# Antibody Variants Against a Bacterial DUF3806 Protein

The target was a bacterial DUF3806 domain-containing protein.

Target sequence: MEQRVEAPNDEDLARIERQREWVRGHFEPASQPLYEEYDQKLRLLDAILQNGWIEPSETWKLQSLGITLGDAFVQRCGFEWVSVEDEYGRDPALRLPGTTIILYPLTMISKRVERGESVDVYSLIDGVAQKADELRASLQQPT

Starting antibody Fv, numbered sequentially along each chain: VH: QVQLVQSGAEVKKPGASVKVSCKAFGYISTNIAMHWVRQAPGQGLEWVGWIIPLVRATNYAQKFQGRVTMTRDTSISTAYMELSRLRSDDTAVYYCARPSNRRSKEYIWGQGTMVTVSS VL: DIQMTQSPSSVSASVGDRVTIACRASESVFSRLNWYQQRPGKAPQLLIYAASNLHSGVPSRFSGSGSGTDFTLTINSLQPEDFATYYCQQGSIDSVTFGGGTKLEIK

This is the structural model for those sequences.
């Protein structure tokens, strides 16, 4: 199985932006610039999840929340958006620069929702950020 | 138990605006949506939109886009719905409604506010 | 938006009768379907939530069924207080939609 990781192309960026716009559009019009603020992304994600509006089978909507969570990872942890392509398809993902660490934010919320689990986006991002820091430090250490 | 109390009846002329308030009494979660629903005399129920007070998030029915604004003042547990450029077919009872708590599938409703638009 | 079609628009029935009201969605709403009763001059009152669950204090003569696109409210032995208008309602993050209503009148 061969996996290719590369910068997002125009189609990838358009997909990410469309899903980002769907989430950002939930802010009232004068407040949509709040999407750019890390803590405001997490507050919006939490509010949407707490209102219980999204069914586990509504994959596109859950992935859109995953895109916004991914944007928060970029801001909090220094991840960068990439595209991962293999024999099954091409999807957005996050890479920690200078490492081989790949995060798949599109499914982080959806997998938990499908299992009937509650989602605490604050704990989720804190936990992943801690693990990424530990792995980054480990990979940079001399042998 | 949460109770919702709305402002009193309003009479308006075409072209004016109206702002209806909905005050919550009891424990409330501000990350849960407040919905606005209207009912014209002798007609069915029509959803206007929702607001999530904590995060300044809104969603309006397409019919009301550009004419409705939903706001809140969380310090006094009050949500507002403002409808502008009123016309006679905006004459209706306007209700606020929300889930009773963050995990509830059951809704509580305000008593309604009659808005009459006439010349 | 999801369209909710309710039938019949009105029904005339006697105390003791069984009445069935249908609600059809233009696309799946899963089980996120509520039923409300409304008397003239009053706010709607919840009867059934999540397709089949009776709201607290609602008599057992009321029942709801269905999932996906087709839903039914049944009243098994009409009482004088049941003569009102009934609405179905779906709710999602994108929209909330009501059926057109069914007016239940005494025969």

Every structure here was computed, and every effect reflects a prediction of interface quality rather than a measurement.

## 1. Light F30Y and light D94E

Light F30, in CDR-L1, lay against target E55 and E58, while light D94, in CDR-L3, formed a salt bridge with target K61. The double mutant outperformed the starting design in silico and became the incumbent.

Y30 kept the E55 contact, and E94 preserved the bridge with a longer side chain. Heavy N31 and I32 gained contacts with target D46 and Q50, while heavy L54 and V55 lost contacts with target R43 and A47, respectively. Neither mutation could be credited alone.

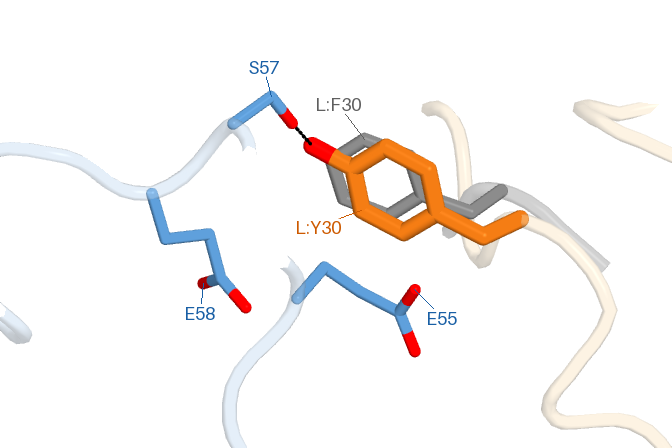
Light F30Y near target E55, S57 and E58, with the old side chain gray, the new one orange and target residues blue. Here and below, any dashes link polar atoms that lie close in one sampled model; the text follows the consensus of the predictions, so the two can differ.

## 2. Light G91D

Light G91, in CDR-L3, had no consistent contact with the target. Aspartate gave a better predicted binder and was carried forward. It only grazed target W53, so direct contacts did not explain the gain.

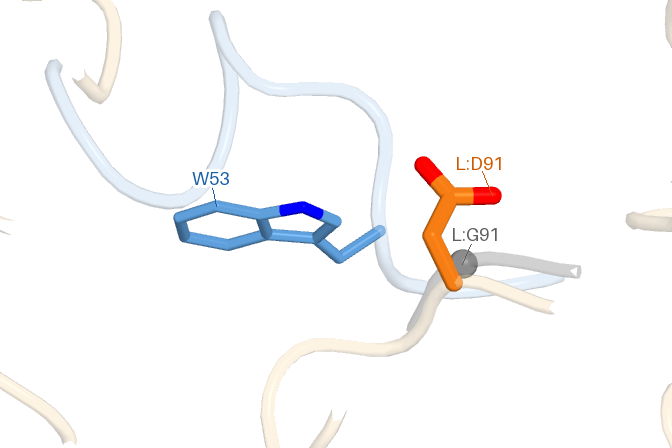
Light G91D beside target W53.

## 3. Heavy V55H

Heavy V55, in CDR-H2, rested on the helical target residues R43 and L44. With histidine there, the candidate underperformed the incumbent by a wide margin in silico. No reliable bound arrangement emerged, possibly because the larger, polar ring fitted poorly where valine had sat.

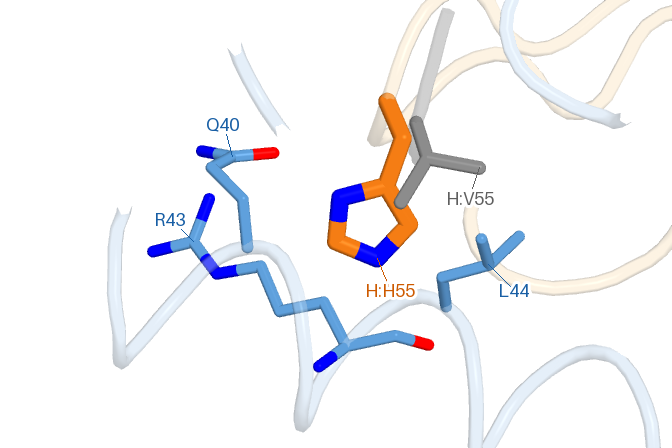
Heavy V55H, laid onto the earlier design's pose, with target Q40, R43 and L44.

## 4. Heavy V55Y

Tyrosine replaced the same valine against target R43 and L44. The result was a far poorer predicted binder, and valine stayed. The complex was again too uncertain to describe, although a second ring faring badly suggested limited room.

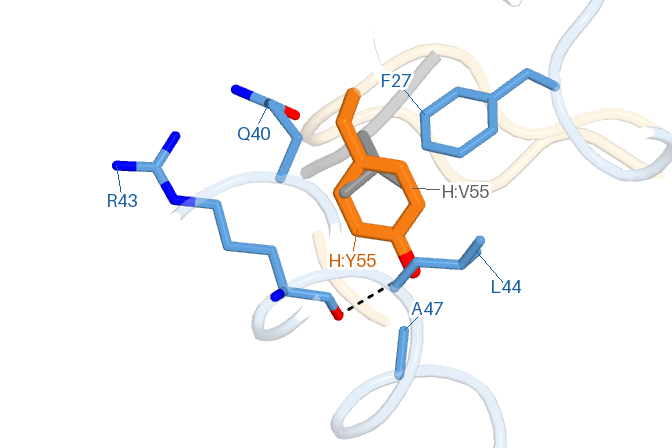
Heavy V55Y among target F27, Q40, R43, L44 and A47.

## 5. Heavy I52L

Heavy I52, in CDR-H2, contacted target A47 and W53. Its isomer leucine outperformed it in silico, giving a new incumbent.

L52 kept only A47, but heavy V55 reached target F27, and heavy K105 gained a hydrogen bond to the target G52 backbone. Heavy T58 lost its backbone bond to target H26, and light R32 its salt bridge to target E55. Moving the side-chain branch may have let the neighboring loops settle more favorably.

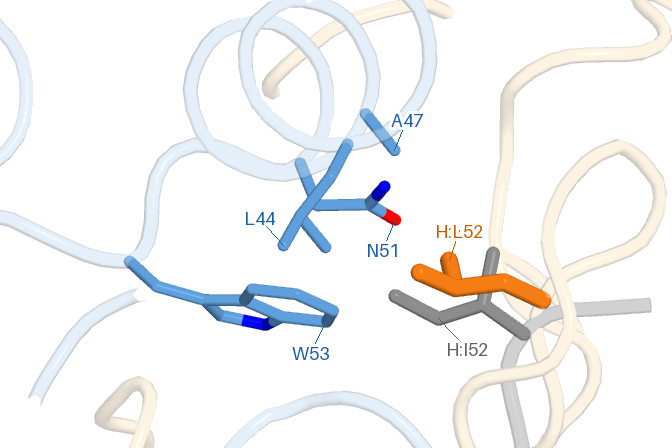
Heavy I52L with target L44, A47, N51 and W53.

## 6. Heavy K105H

Heavy K105, in CDR-H3, donated a hydrogen bond to the backbone of target G52. Histidine left predicted binding about level and was not adopted. It merely brushed G52, while heavy N31 bonded to the target R43 backbone and light R32 regained its bridge to target E55. The lysine's bond thus appeared replaceable.

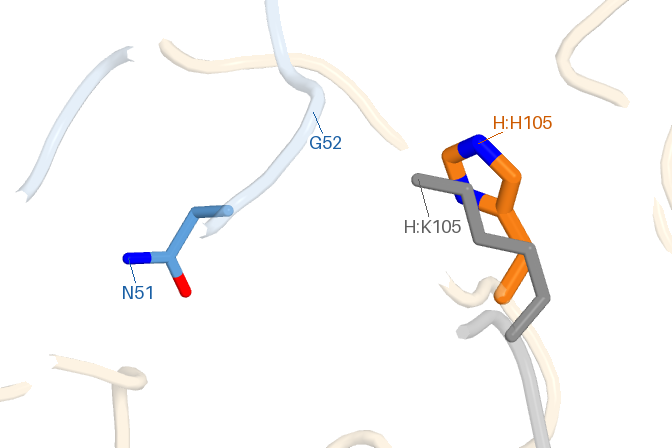
Heavy K105H near target N51 and G52.

## 7. Heavy A57L

Heavy A57, in CDR-H2, sat just within reach of target H26, F27, E28 and L44. In silico, the leucine candidate underperformed severely and was set aside. It could not be placed on the target with confidence. Alanine's faint contacts may have marked a tight space rather than a cavity to fill.

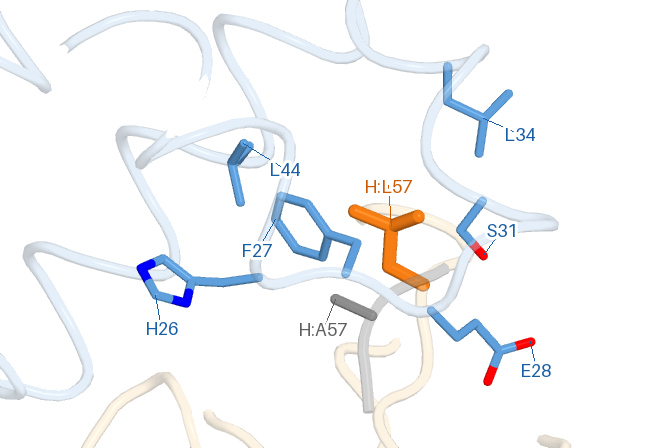
Heavy A57L with target H26, F27, E28 and L44.

## 8. Heavy A33S

Heavy A33, in CDR-H1, hydrogen-bonded through its backbone to target N51 and leaned on target W53. Serine made a poorer predicted binder, so alanine remained.

S33 kept both contacts and added a hydrogen bond to N51, and light R32 recovered its bridge to target E55. The contacts therefore did not explain the decline. Stripping water from a hydroxyl beside the tryptophan may have cost more than the new bond returned.

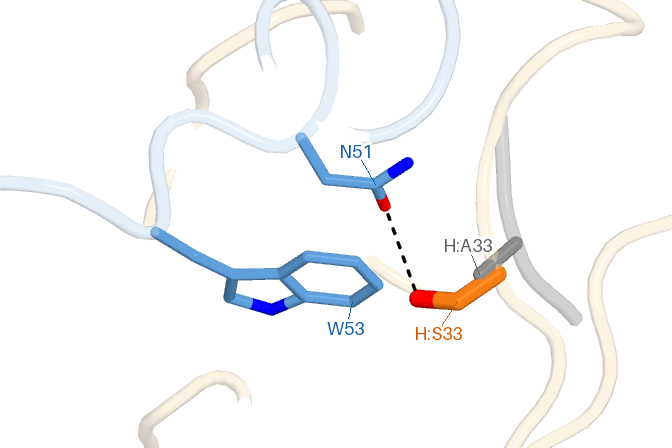
Heavy A33S beside target N51 and W53.

## 9. Heavy V55Y

Tyrosine was now tested alongside heavy L52, in an incumbent whose heavy V55 touched target F27 and L44. Once more it greatly underperformed valine in silico.

This time its contacts could be read: Y55 lay against target R43 and A47 and hydrogen-bonded to the R43 backbone, while heavy T58 lost its contact with target E28. The ring apparently could not occupy valine's hydrophobic niche.

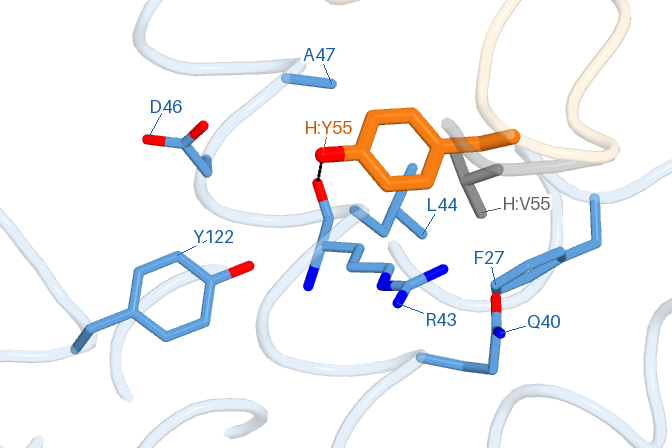
Heavy V55Y with target F27, R43, L44 and A47.

## 10. Heavy V55I and heavy R56G

Heavy V55 met target F27 and L44. Its neighbor R56 paired backbones with target E28, hydrogen-bonded to S31 and lay along S31 and L34. Mutating both produced a far poorer predicted binder than the incumbent.

I55 touched target R43 and L44, and G56 made no lasting contact. Heavy A57 gained target F27, while light I93 lost target W22. Removing arginine's contacts and loosening the loop with glycine was a plausible cause, but isoleucine's share could not be separated.

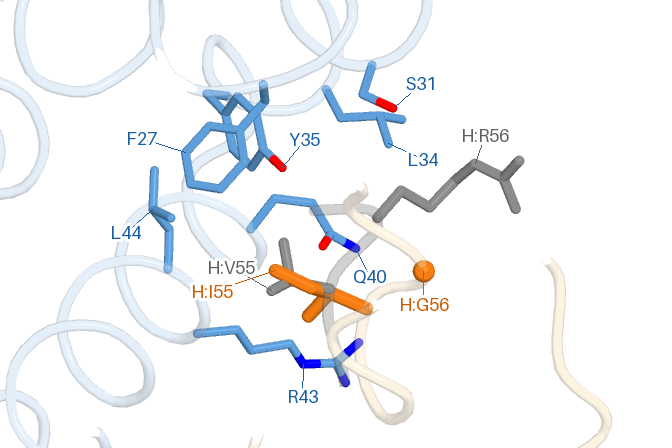
Heavy V55I and R56G near target F27, S31, L34, R43 and L44.

## 11. Heavy R56Y and light I93F

Heavy R56 engaged target E28, S31 and L34, while light I93, in CDR-L3, nestled among target W22, H26, I48 and W53. The candidate carrying both aromatic replacements underperformed in silico and was dropped.

Y56 kept the backbone pairing and packing but lost the S31 hydrogen bond. F93 left its cluster and only skimmed target E58 and K61. Light R32 and E94 gained polar contacts, whereas heavy A33 and V55 lost target W53 and F27, respectively. Phenylalanine may have been too bulky for the cluster, though neither mutation was tested alone.

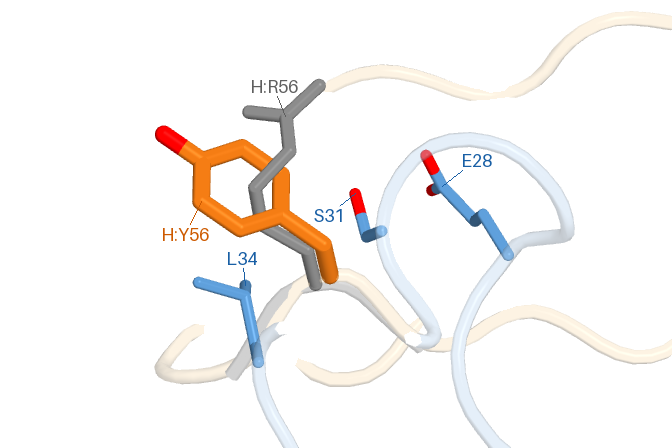
Heavy R56Y with target E28, S31 and L34.

## 12. Heavy K105L

Leucine replaced the CDR-H3 lysine that bonded to the target G52 backbone. This candidate was a better predicted binder and took over as incumbent.

L105 itself made no persistent target contact. Instead, light R32 bonded to the G52 backbone and settled against target W53, giving up a bridge to target E58. Heavy I32 gained target N51, and heavy R103 lost a backbone bond to target Q50. Because histidine had also given up lysine's bond without benefit, the gain probably came from an indirect effect of leucine on the surrounding loops.

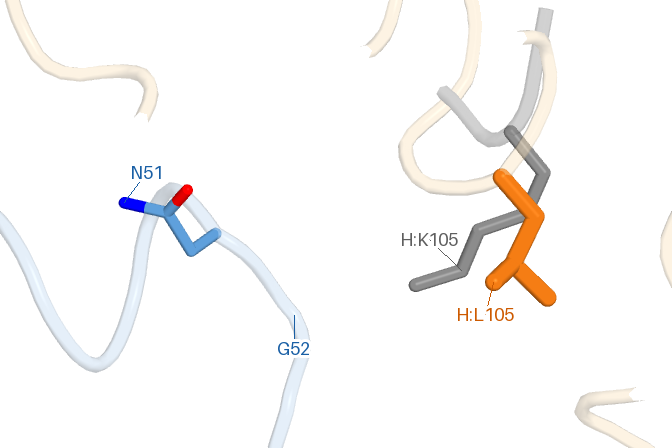
Heavy K105L near target N51 and G52.

## 13. Heavy L54D and light Y30R

Heavy L54, in CDR-H2, lightly touched target R43, and light Y30 rested on target E55 and E58. The pair of mutations roughly matched the incumbent in silico and was not kept.

D54 stayed marginal to R43 despite its complementary charge. R30 formed a salt bridge with E55, and heavy R103 regained contact with target Q50. Water may have competed with the new pairing, or the mutations may have offset each other.

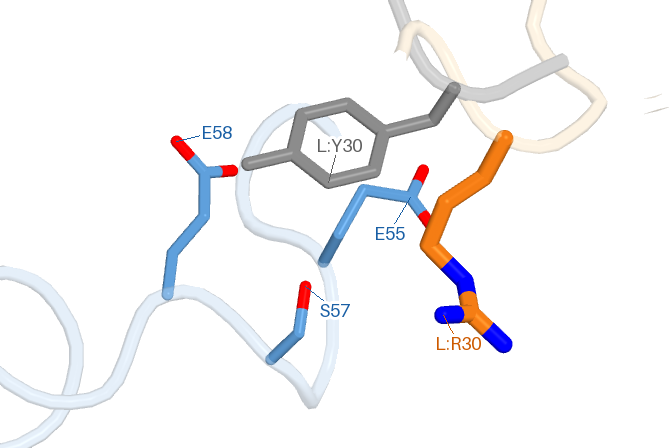
Light Y30R with target E55, S57 and E58.

## 14. Heavy I32H and heavy V55F

Heavy I32, in CDR-H1, contacted target N51, and heavy V55 still sat against target F27 and L44. A far poorer predicted binder resulted, with no dependable bound geometry. Phenylalanine fitted the pattern of other rings at position 55, but histidine could also have contributed.

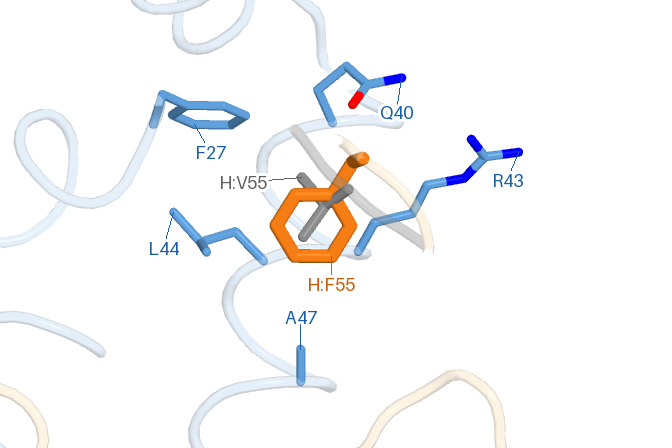
Heavy V55F among target F27, Q40, R43, L44 and A47.

## 15. Light D91N

Light D91 made only glancing contact with target W53. Its neutral counterpart, asparagine, underperformed in silico, leaving the incumbent unchanged.

N91 grazed W53 just as lightly, and heavy R103 gained contacts with target Q50 and G52, neither of which explained the loss. Aspartate's advantage over both glycine and asparagine suggested a role for its charge, perhaps in organizing the antibody's own loops.

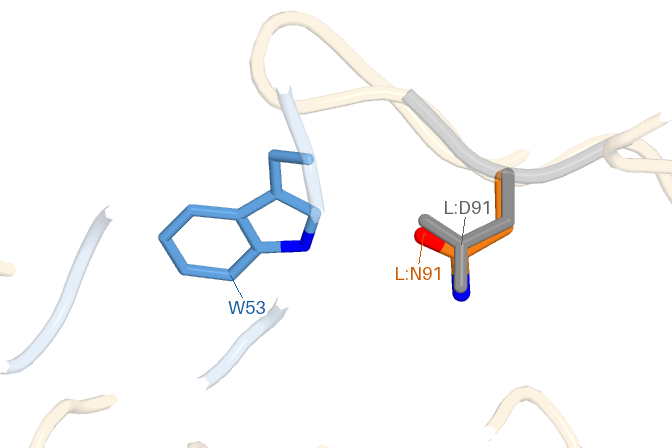
Light D91N beside target W53.

## What the target favored in a binder

Candidate 12 was the best overall and a far better predicted binder than the start. It carried heavy I52L and K105L with light F30Y, G91D and D94E.

Final sequence: VH: QVQLVQSGAEVKKPGASVKVSCKAFGYISTNIAMHWVRQAPGQGLEWVGWILPLVRATNYAQKFQGRVTMTRDTSISTAYMELSRLRSDDTAVYYCARPSNRRSLEYIWGQGTMVTVSS VL: DIQMTQSPSSVSASVGDRVTIACRASESVYSRLNWYQQRPGKAPQLLIYAASNLHSGVPSRFSGSGSGTDFTLTINSLQPEDFATYYCQQDSIESVTFGGGTKLEIK

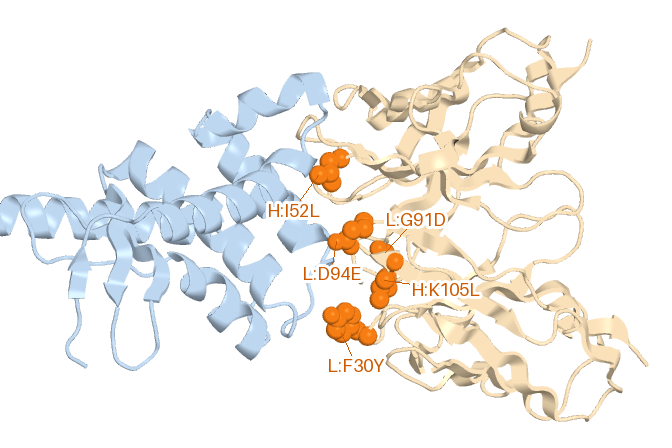
The final complex, with the target pale blue, the antibody pale orange and side chains that differ from the start as orange spheres.

The predictions favored closely fitted aliphatic side chains: heavy V55 against target F27 and L44, heavy L52 against A47, heavy A33 against W53, and light I93 among W22, H26, I48 and W53. Heavy W50 also covered target W53, though it was never varied.

Polar contacts completed the modelled interface. Heavy N31 and A33 offered backbone bonds to target N51, and heavy R56 paired backbones with target E28 while its long side chain lay along S31 and L34. Light R32 and E94 supplied charges complementary to target E55 and K61. Aspartate at light 91 and leucine at heavy 105 were preferred despite little or no direct contact.

The predictions weighed most heavily against rings at heavy 55 and added bulk at heavy 57, and also disfavored a hydroxyl at heavy 33. Glycine at heavy 56 and phenylalanine at light 93 were suspect only on the evidence of paired mutations. Overall, they rewarded preserving the hydrophobic fit more dependably than adding a hydrogen bond or salt bridge.